Substitutions in a nanobody against a RelE/StbE family toxin

The target was a bacterial type II toxin-antitoxin system mRNA interferase toxin of the RelE/StbE family.

Target sequence: MMKRFKVYWTKEATLDLEEIVDYISKDRDSAAKSIYKKVKSKCRELETSPERYRRVPELLDIYIESYREIIISPYRVVYKLTKSNVYIIAVIDGRRDFESFIFDRLLRISTTM

Starting nanobody, numbered sequentially along the chain: QVQLVESGGGLVQAGGSLRLSCAASESTVYNTAYGWFRQAPGPEREFVATINQDEHGRYYRNSVKGRFTISRDNAKNTVYLQMNNMKPEDTAVYYCAAVPYDGQYWTFQAGYWGQGTQVTVSS

A model of the two together, with the target as the first chain:
Amino acid sequence: MMKRFKVYWTKEATLDLEEIVDYISKDRDSAAKSIYKKVKSKCRELETSPERYRRVPELLDIYIESYREIIISPYRVVYKLTKSNVYIIAVIDGRRDFESFIFDRLLRISTTM
Amino acid sequence: QVQLVESGGGLVQAGGSLRLSCAASESTVYNTAYGWFRQAPGPEREFVATINQDEHGRYYRNSVKGRFTISRDNAKNTVYLQMNNMKPEDTAVYYCAAVPYDGQYWTFQAGYWGQGTQVTVSS
């Protein structure tokens, strides 16, 4: 029996994607729409087999094991995988200071969840 | 439950140095990684540095790279933050935190955060 997971977008991740789309749309509206659609579609697919993507290496290195990522170049889509749920926690340009971003985000999530 | 105690804060002039310490009351069996965070007036706490148990996994906020060094002494259950070439924007209350056994997040619970130590950098 194929297990289905519920996929939730955090407020933070929703704002991340909106910011990315807004930034791109200033010059390339069709590219912005394409990125939005691709990210949403890939995240929806996590309803099944969400373990197929790698764990976040920077978090694994400090023994935080429940976060995985989808790479939609240049973006990293980070999600937390639990027993029955997927939480999209960040959408970040992988060329940015990822460590600062992700460790700040984990702090905010632990204080609000 | 582990208790964390930060010390070493104070007033320093720009360009100066301070060394912060974070002493843990118990073994690191359940707390394999530590981090330093800071909070200036107004903004939320922000990540500064983290270190894993074998000391090779060290990560820094980009604005402190090259100036700050995290280290640990497992025999003393203590984590250090050496802060060099300090700037007024480094002014904050500094907190240490641990990754709990479940390995899912930095815990904000009182048992895994210290009370903080004030660092003030004057121009």

All structures, and all judgments of whether binding rose, fell or held, were computed rather than measured.

The first variant was Thr32Tyr + Gln53Glu + Tyr59Phe + Gln104Gly. Binder Thr32 and Gln53 had rested against target Tyr63, while Gln104 had grazed the surface. Tyr59, in CDR2, had touched target Glu58, Asp61, Ile62, Glu99 and Phe103 and hydrogen-bonded to Asp61. With these substitutions introduced, predicted affinity fell sharply. No reliable binding position emerged. Removing the Tyr59 hydroxyl may have contributed, but its effect was not isolated.

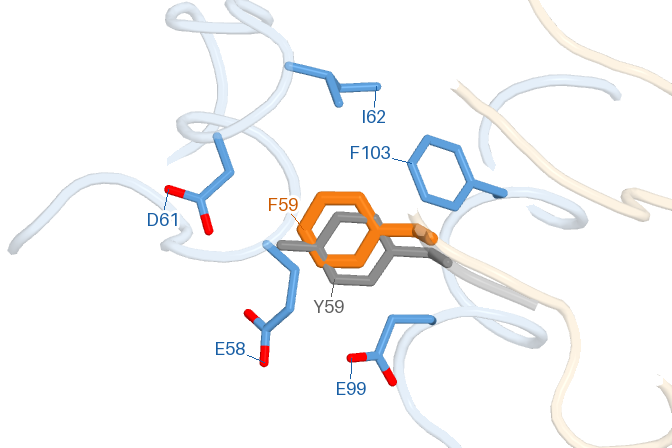
Tyr59Phe is shown with the old side chain gray, the new one orange, and target Glu58, Asp61, Ile62, Glu99 and Phe103 blue. In every panel, a dashed line is a polar contact in that particular model; the discussion ignores those that don't recur across predictions.

Next came Thr32Met + Asn52His + Gly57Arg + Val99Met. Binder Asn52 had hydrogen-bonded to target Asp61, which Gly57 brushed, and Val99 had touched target Ile64. Predicted binding after these changes was greatly reduced. The complex could not be modelled with confidence, so crowding near target Asp61 was only a possible cause.

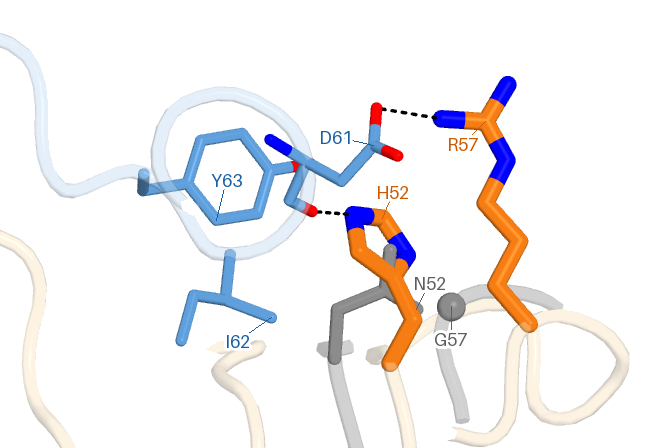
Asn52His and Gly57Arg are shown with target Asp61, Ile62 and Tyr63.

Thr50Lys + Asn52Leu + Gly103Ala + Phe108Leu altered CDR2 and CDR3. Binder Thr50 had touched target Phe103, Gly103 had shared a backbone hydrogen bond with target Glu65, and Phe108 had lacked a steady partner. In short, the prediction was much worse. The binder found no dependable pose; a lysine charge beside a hydrophobic ring was one plausible cost.

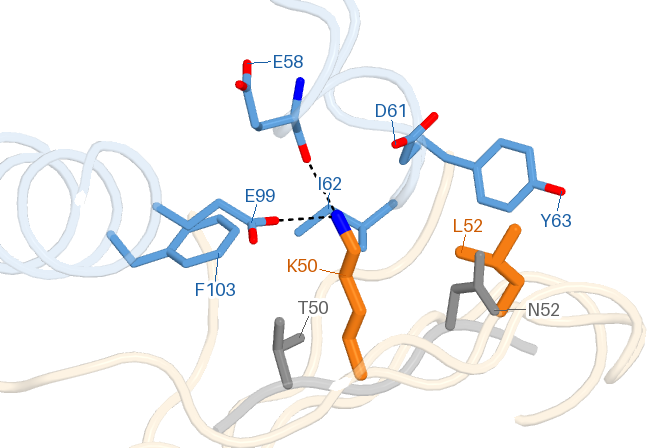
Asn52Leu and Thr50Lys are shown with target Asp61, Ile62, Glu99 and Phe103.

Thr32Met + Thr50Leu + Tyr59Asn + Val99Ile replaced the broadly engaged tyrosine and the residues touching target Tyr63, Phe103 and Ile64. In predicted binding, the advantage went to the running best. Binder Leu50 and Asn59 touched only target Phe103, and Met32 and Ile99 held no steady contact. Binder Phe108 gained target Leu106, while Ala33 lost target Ile62. Asparagine was probably too small to cover the tyrosine's patch.

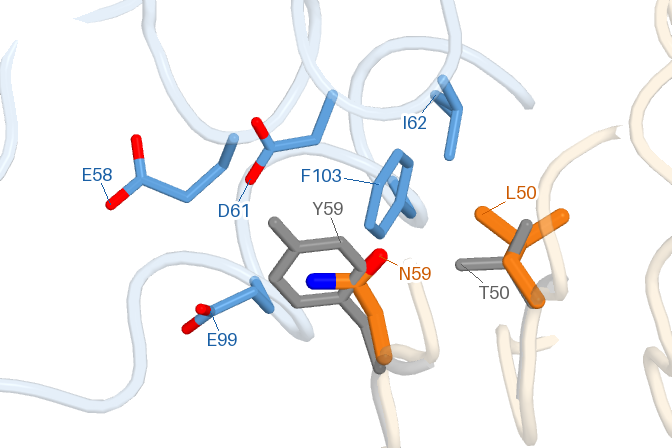
Tyr59Asn and Thr50Leu are shown with target Glu58, Asp61, Ile62, Glu99 and Phe103.

Thr32Asn + Val99Leu + Gly103Pro + Trp106Pro mainly changed CDR3, where Trp106 had touched target Ile62 and bonded through its backbone to target Ser110. Incorporating the set was predicted to reduce affinity severely. No trustworthy pose resulted. Proline restricts the backbone and lacks an amide hydrogen, so the prolines may have disrupted the loop.

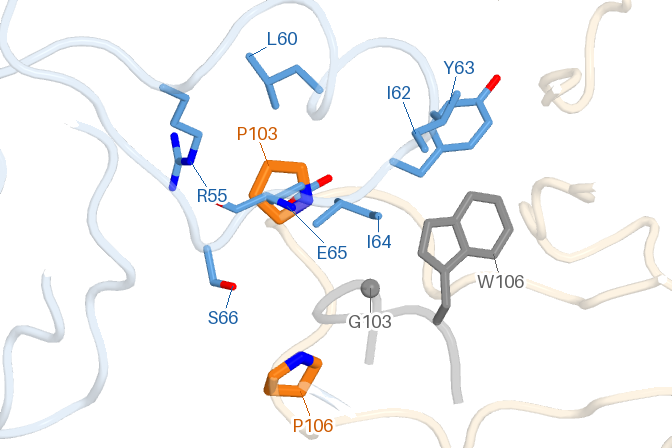
Gly103Pro and Trp106Pro are laid onto the earlier design's pose, with target Ile62, Tyr63, Ile64 and Glu65.

Gly103Phe alone replaced the glycine bonded to the backbone of target Glu65. With it introduced, predicted affinity held about steady, and the starting design remained the running best. The bond disappeared and the phenylalanine only skimmed target Tyr63 and Ile64, suggesting that the bond was dispensable.

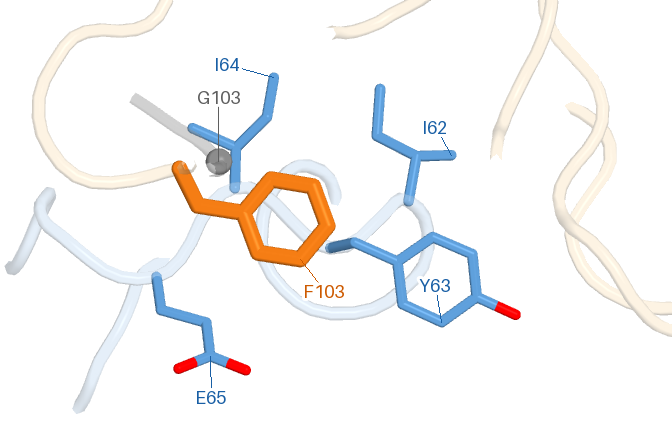
Gly103Phe is shown with target Ile62, Tyr63, Ile64 and Glu65.

Asn52Ser + Val99Leu + Tyr105Asn + Thr107Ile followed. Binder Asn52 had engaged target Asp61 and Ile62, Val99 target Ile64, and Tyr105 target Ser110; Thr107 had no steady partner. Predicted binding after these changes improved, and all four were carried forward. Binder Ser52 kept only the Ile62 contact, and Leu99 had no steady one. Binder Asn105 made a backbone hydrogen bond to target Lys80, and Ile107 settled against target Ile64 and Tyr67. Nearby, Gln104 bonded to the backbone of target Lys83, and Trp106 reached target Lys80 and Tyr87. CDR3 seemed to have found a better seat, perhaps helped by the hydrophobic isoleucine, though no substitution could be credited alone.

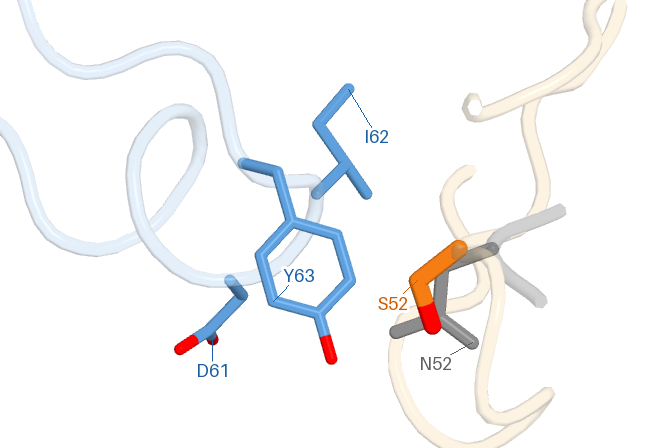
Asn52Ser is shown with target Asp61, Ile62 and Tyr63.

The next variant was Asp54Val + Asp102Thr + Gly103Glu + Trp106Pro. Binder Asp54 and Gly103 had made only glancing contacts. Asp102 had hydrogen-bonded to target Glu65 and Ser66 and formed a salt bridge with target Lys80, while Trp106 had lain against target Lys80, Tyr87, Ile89, Ile109 and Met113. In a word, the prediction was neutral, and the set was not kept. Binder Thr102 disengaged, but Val54 met target Tyr63, Pro106 met target Ile64, and Ser52 bonded to the backbone of target Asp61. These gains did not clearly explain why so much lost contact was tolerated.

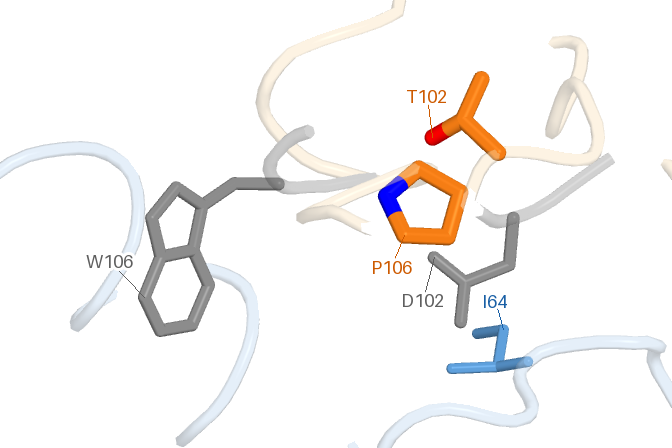
Trp106Pro and Asp102Thr are shown with target Ile64, the old binder laid onto the new pose.

Ser52Val + Tyr59Leu + Phe108Ile + Gln109Arg changed two CDR2 residues touching target Ile62, and two in CDR3. There, Phe108 had covered target Leu106, Leu107 and Ser110, and Gln109 had bonded to the backbone of target Ser110 and Met113. The running best held a large advantage in predicted binding. The pose shifted, binder Leu59 made no bond to target Asp61, and binder Glu46 approached the like-charged target Asp104. Binder Ile108 kept hydrophobic contacts, so lost hydrogen bonds and repulsion were plausible causes.

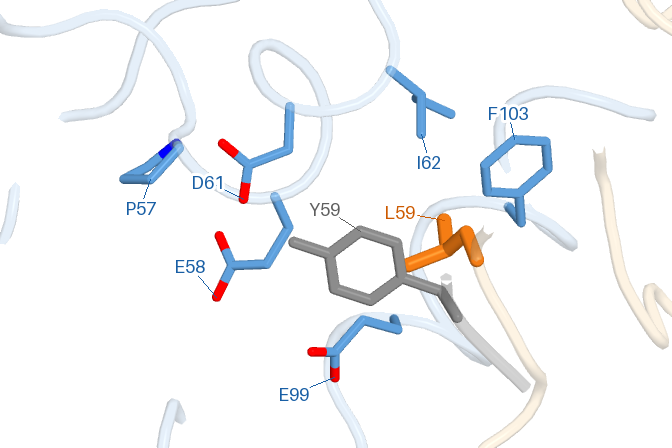
Tyr59Leu is shown with target Asp61, Ile62, Glu99 and Phe103.

Tyr59Phe + Gln104Tyr + Trp106Arg + Phe108Asp replaced three interface aromatics along with Gln104, which had touched target Thr82 and Lys83. Incorporating these was expected to reduce affinity greatly. The binder could not be placed reliably. Charged side chains probably suited the largely hydrophobic sites of binder Trp106 and Phe108 poorly.

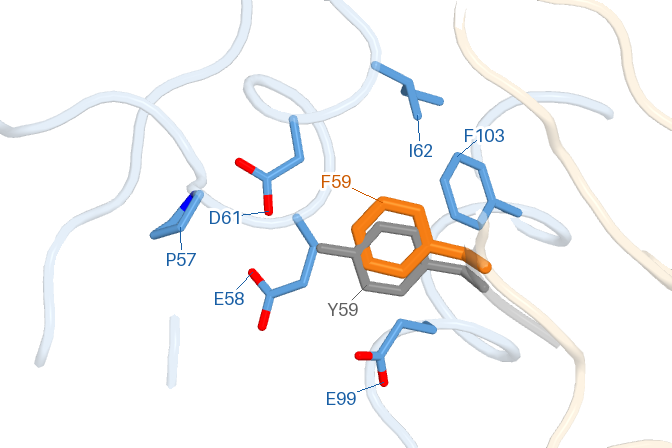
Tyr59Phe is shown with target Pro57, Glu58, Asp61, Ile62, Glu99 and Phe103.

Ser52Ala + Gln53Met + Tyr59Asp + Trp106Phe changed the CDR2 residues facing target Asp61, Ile62 and Tyr63, and the tryptophan beside target Tyr87. With these introduced, modelled affinity dropped steeply. Binder Ala52 touched target Ile62 and Tyr63, but Met53 and Phe106 had no lasting contact. Binder Asp59 sat near target Asp61 and Glu99, which likely repelled it.

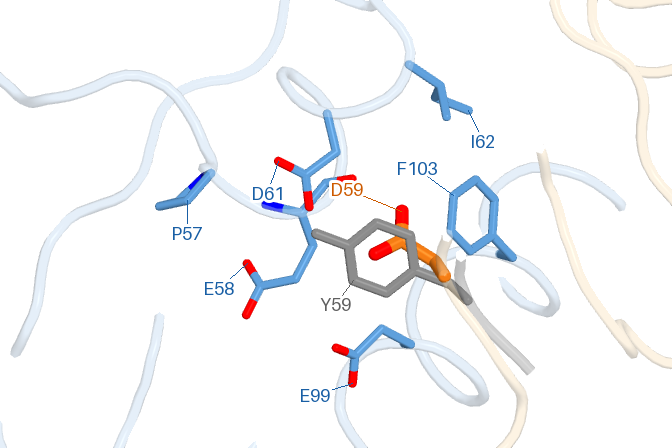
Tyr59Asp is shown with target Glu58, Asp61, Glu99 and Phe103.

In Ala33Tyr + Ser52Ala + Asp102Gly + Phe108Tyr, the first two positions had bordered target Ile62, Asp102 had paired with target Lys80, and Phe108 had covered target Leu106 and Leu107. Predicted binding afterward was reduced. In a shifted pose, binder Tyr33 reached target Ile64, while Gly102 and Tyr108 scarcely met the target. The added hydroxyl at 108 may have fitted poorly against the leucines, though the shift obscured the cause.

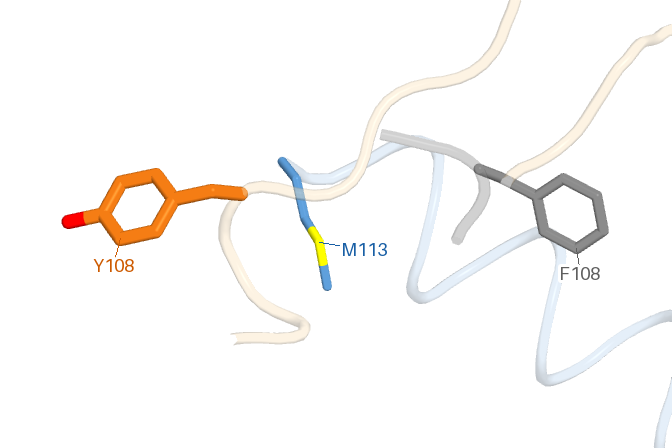
Phe108Tyr is shown with target Met113, the old binder laid onto the new pose.

Tyr101Asp alone changed a CDR3 residue that had leaned on target Tyr63. Put briefly, the prediction was far better, and this variant became the running best. Binder Asp101 touched target Ile64, hydrogen-bonded to the backbones of target Glu65 and Ser66 and to the Ser66 side chain, and formed a salt bridge with target Lys80. A short carboxylate suits such a site, accepting hydrogen bonds while pairing with lysine. Binder Asp102 had previously made these same contacts, so the gain may have come from reaching the site with a more comfortable loop geometry.

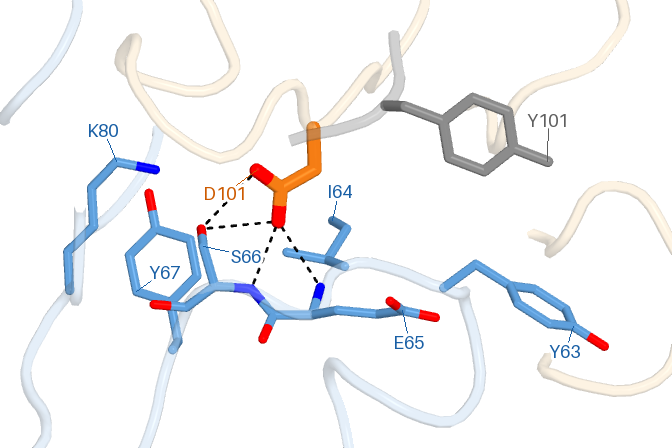
Tyr101Asp is shown with target Ile64, Glu65, Ser66 and Lys80, the old binder laid onto the new pose.

Asp54Gly + Gly57Val + Trp106Pro + Phe108Gly came next. Binder Asp54 had hydrogen-bonded to target Tyr63, Gly57 had grazed target Asp61, and both aromatics had engaged the target's C-terminal region. The predicted comparison strongly favored the running best. Binder Val57 touched target Asp61, but Gly54 disengaged, Pro106 retained only target Met113, and Gly108 only its backbone bond to target Ser110. Lost aromatic packing was the likely main cost.

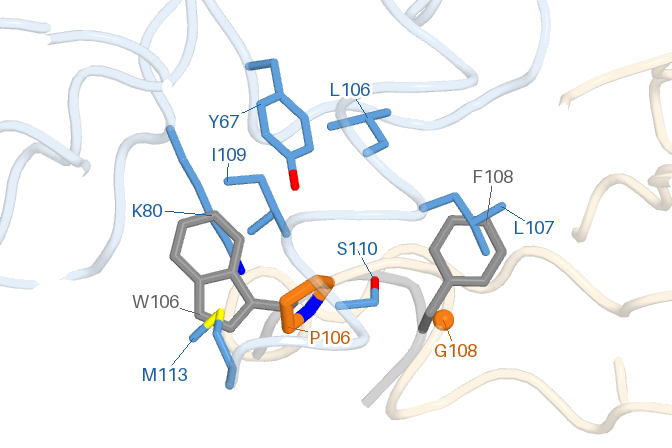
Trp106Pro and Phe108Gly are shown with target Lys80, Leu106, Leu107, Ser110 and Met113.

Phe108Gly alone removed the ring lying on target Leu106, Leu107 and Ser110. Incorporating it was predicted to cut affinity sharply. The glycine only brushed target Leu107 and Ser110, and binder Arg45 lost its contact with that leucine. This isolated binder Phe108 as important, probably because it buried a hydrophobic face of the target helix.

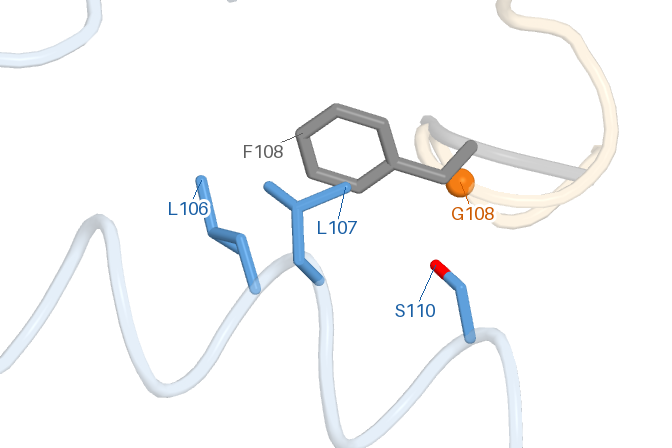
Phe108Gly is shown with target Leu106, Leu107 and Ser110.

Tyr59Lys + Asp101Lys + Gly103Leu + Ile107Met replaced the tyrosine bonded to target Asp61, the aspartate paired with target Lys80, a lightly engaged glycine, and the isoleucine against target Ile64 and Tyr67. With these introduced, computed affinity fell heavily. Binder Lys59 formed salt bridges with target Asp61 and Glu99, but the pose moved and Lys101 and Met107 lost steady contact. Reversing the charge beside target Lys80 probably helped outweigh the new pairings.

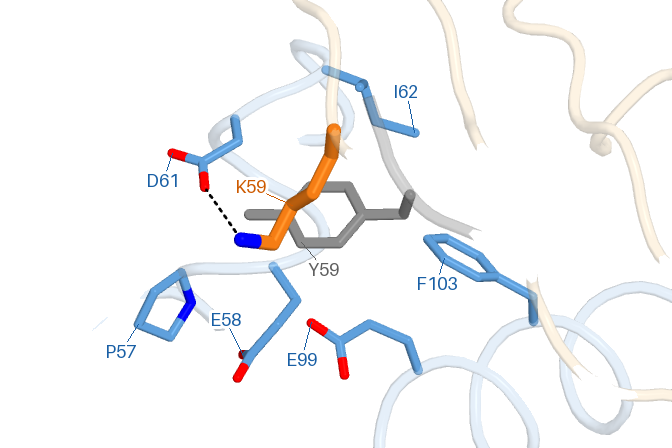
Tyr59Lys is shown with target Glu58, Asp61 and Glu99.

Ala110Glu changed a CDR3 residue with no steady target contact. Predicted binding afterward was essentially unchanged, and the substitution was not kept. The glutamate also found no partner, which likely explained the tolerance.

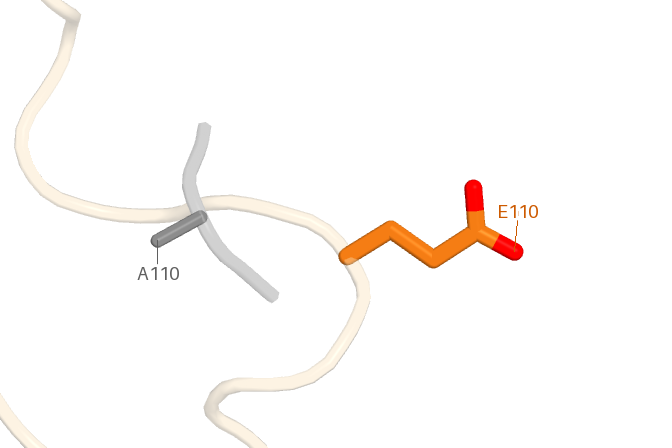
Ala110Glu is shown with the old binder laid onto the new pose and no target residue near enough to draw.

In Ser52Arg + Leu99Ile + Gly103Glu + Gln104Tyr, binder Ser52 had touched target Ile62 and Tyr63, Gln104 had touched target Lys83, and the other two had made faint contacts. Summed up, the prediction was much worse. Binder Arg52 gained a bond to the backbone of target Asp61, and Ile99 met target Ile64. However, binder Asp54 lost target Tyr63, and Asp101 lost its salt bridge. The bulkier side chains may have displaced these neighbors.

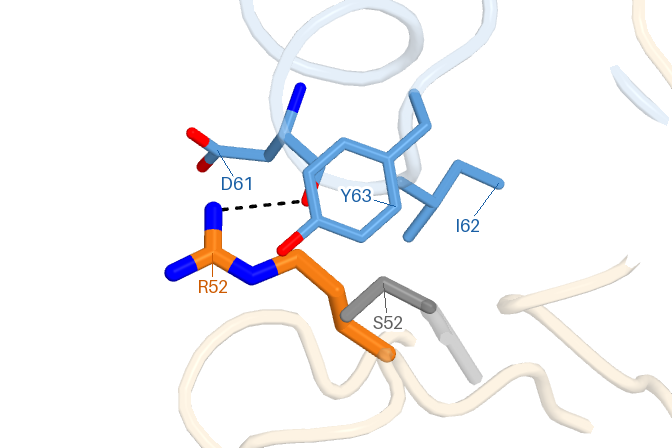
Ser52Arg is shown with target Asp61, Ile62 and Tyr63.

Trp106Pro alone removed the ring spanning target Lys80, Tyr87, Ile89, Ile109, Ser110 and Met113. The advantage in predicted binding lay with the running best. Proline kept only target Ser110 and Met113, and binder Phe108 lost its backbone bond. Tryptophan appeared useful for bridging the target's strands and helix, although proline had been tolerated in the earlier combination with Asp54Val, Asp102Thr and Gly103Glu, so the cost probably depended on the surrounding loop.

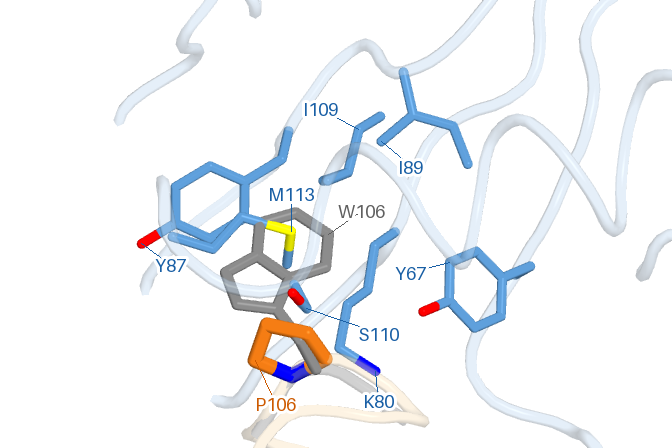
Trp106Pro is shown with target Lys80, Tyr87, Ile89, Ile109, Ser110 and Met113.

The best design overall carried Asn52Ser + Val99Leu + Tyr101Asp + Tyr105Asn + Thr107Ile. It had a confidently modelled interface and was predicted to bind far better than the start.

Final sequence: QVQLVESGGGLVQAGGSLRLSCAASESTVYNTAYGWFRQAPGPEREFVATISQDEHGRYYRNSVKGRFTISRDNAKNTVYLQMNNMKPEDTAVYYCAALPDDGQNWIFQAGYWGQGTQVTVSS

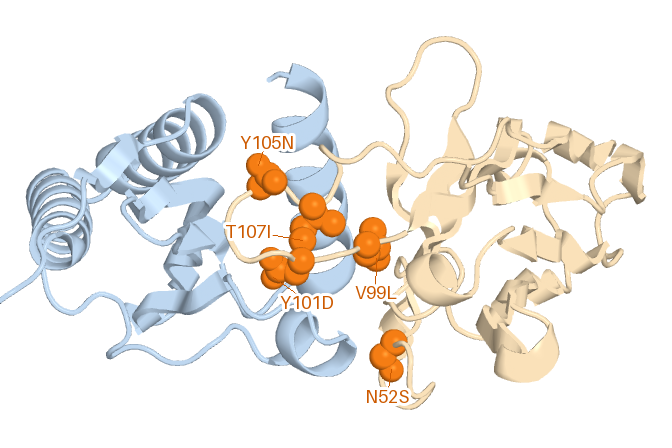
The whole final complex is shown with the target pale blue, the binder pale orange, and side chains that differ from the start as orange spheres.

The predictions favored three CDR3 features, each supported by a single substitution: aspartate at 101 for target Glu65, Ser66 and Lys80; phenylalanine at 108 for target Leu106 and Leu107; and, less strongly, tryptophan at 106 for the surface around target Tyr87 and Ile109. Combined substitutions also supported a small serine at binder position 52, asparagine at 105 and hydrophobic isoleucine at 107. Tyrosine at binder position 59 supplied both a ring and a hydrogen bond to target Asp61, and every variant replacing it fared worse, though always with other changes. The binder's framework residues Phe37, Phe47, Arg61 and Trp113 lined the target helix but were never varied.

Binder position 110 tolerated glutamate, and 103 tolerated phenylalanine in the starting design. The predictions disfavored stripping the rings from binder positions 106 and 108 and, less certainly, placing charges there, an acid at 59, a positive charge at 101, or a bulky side chain at 52.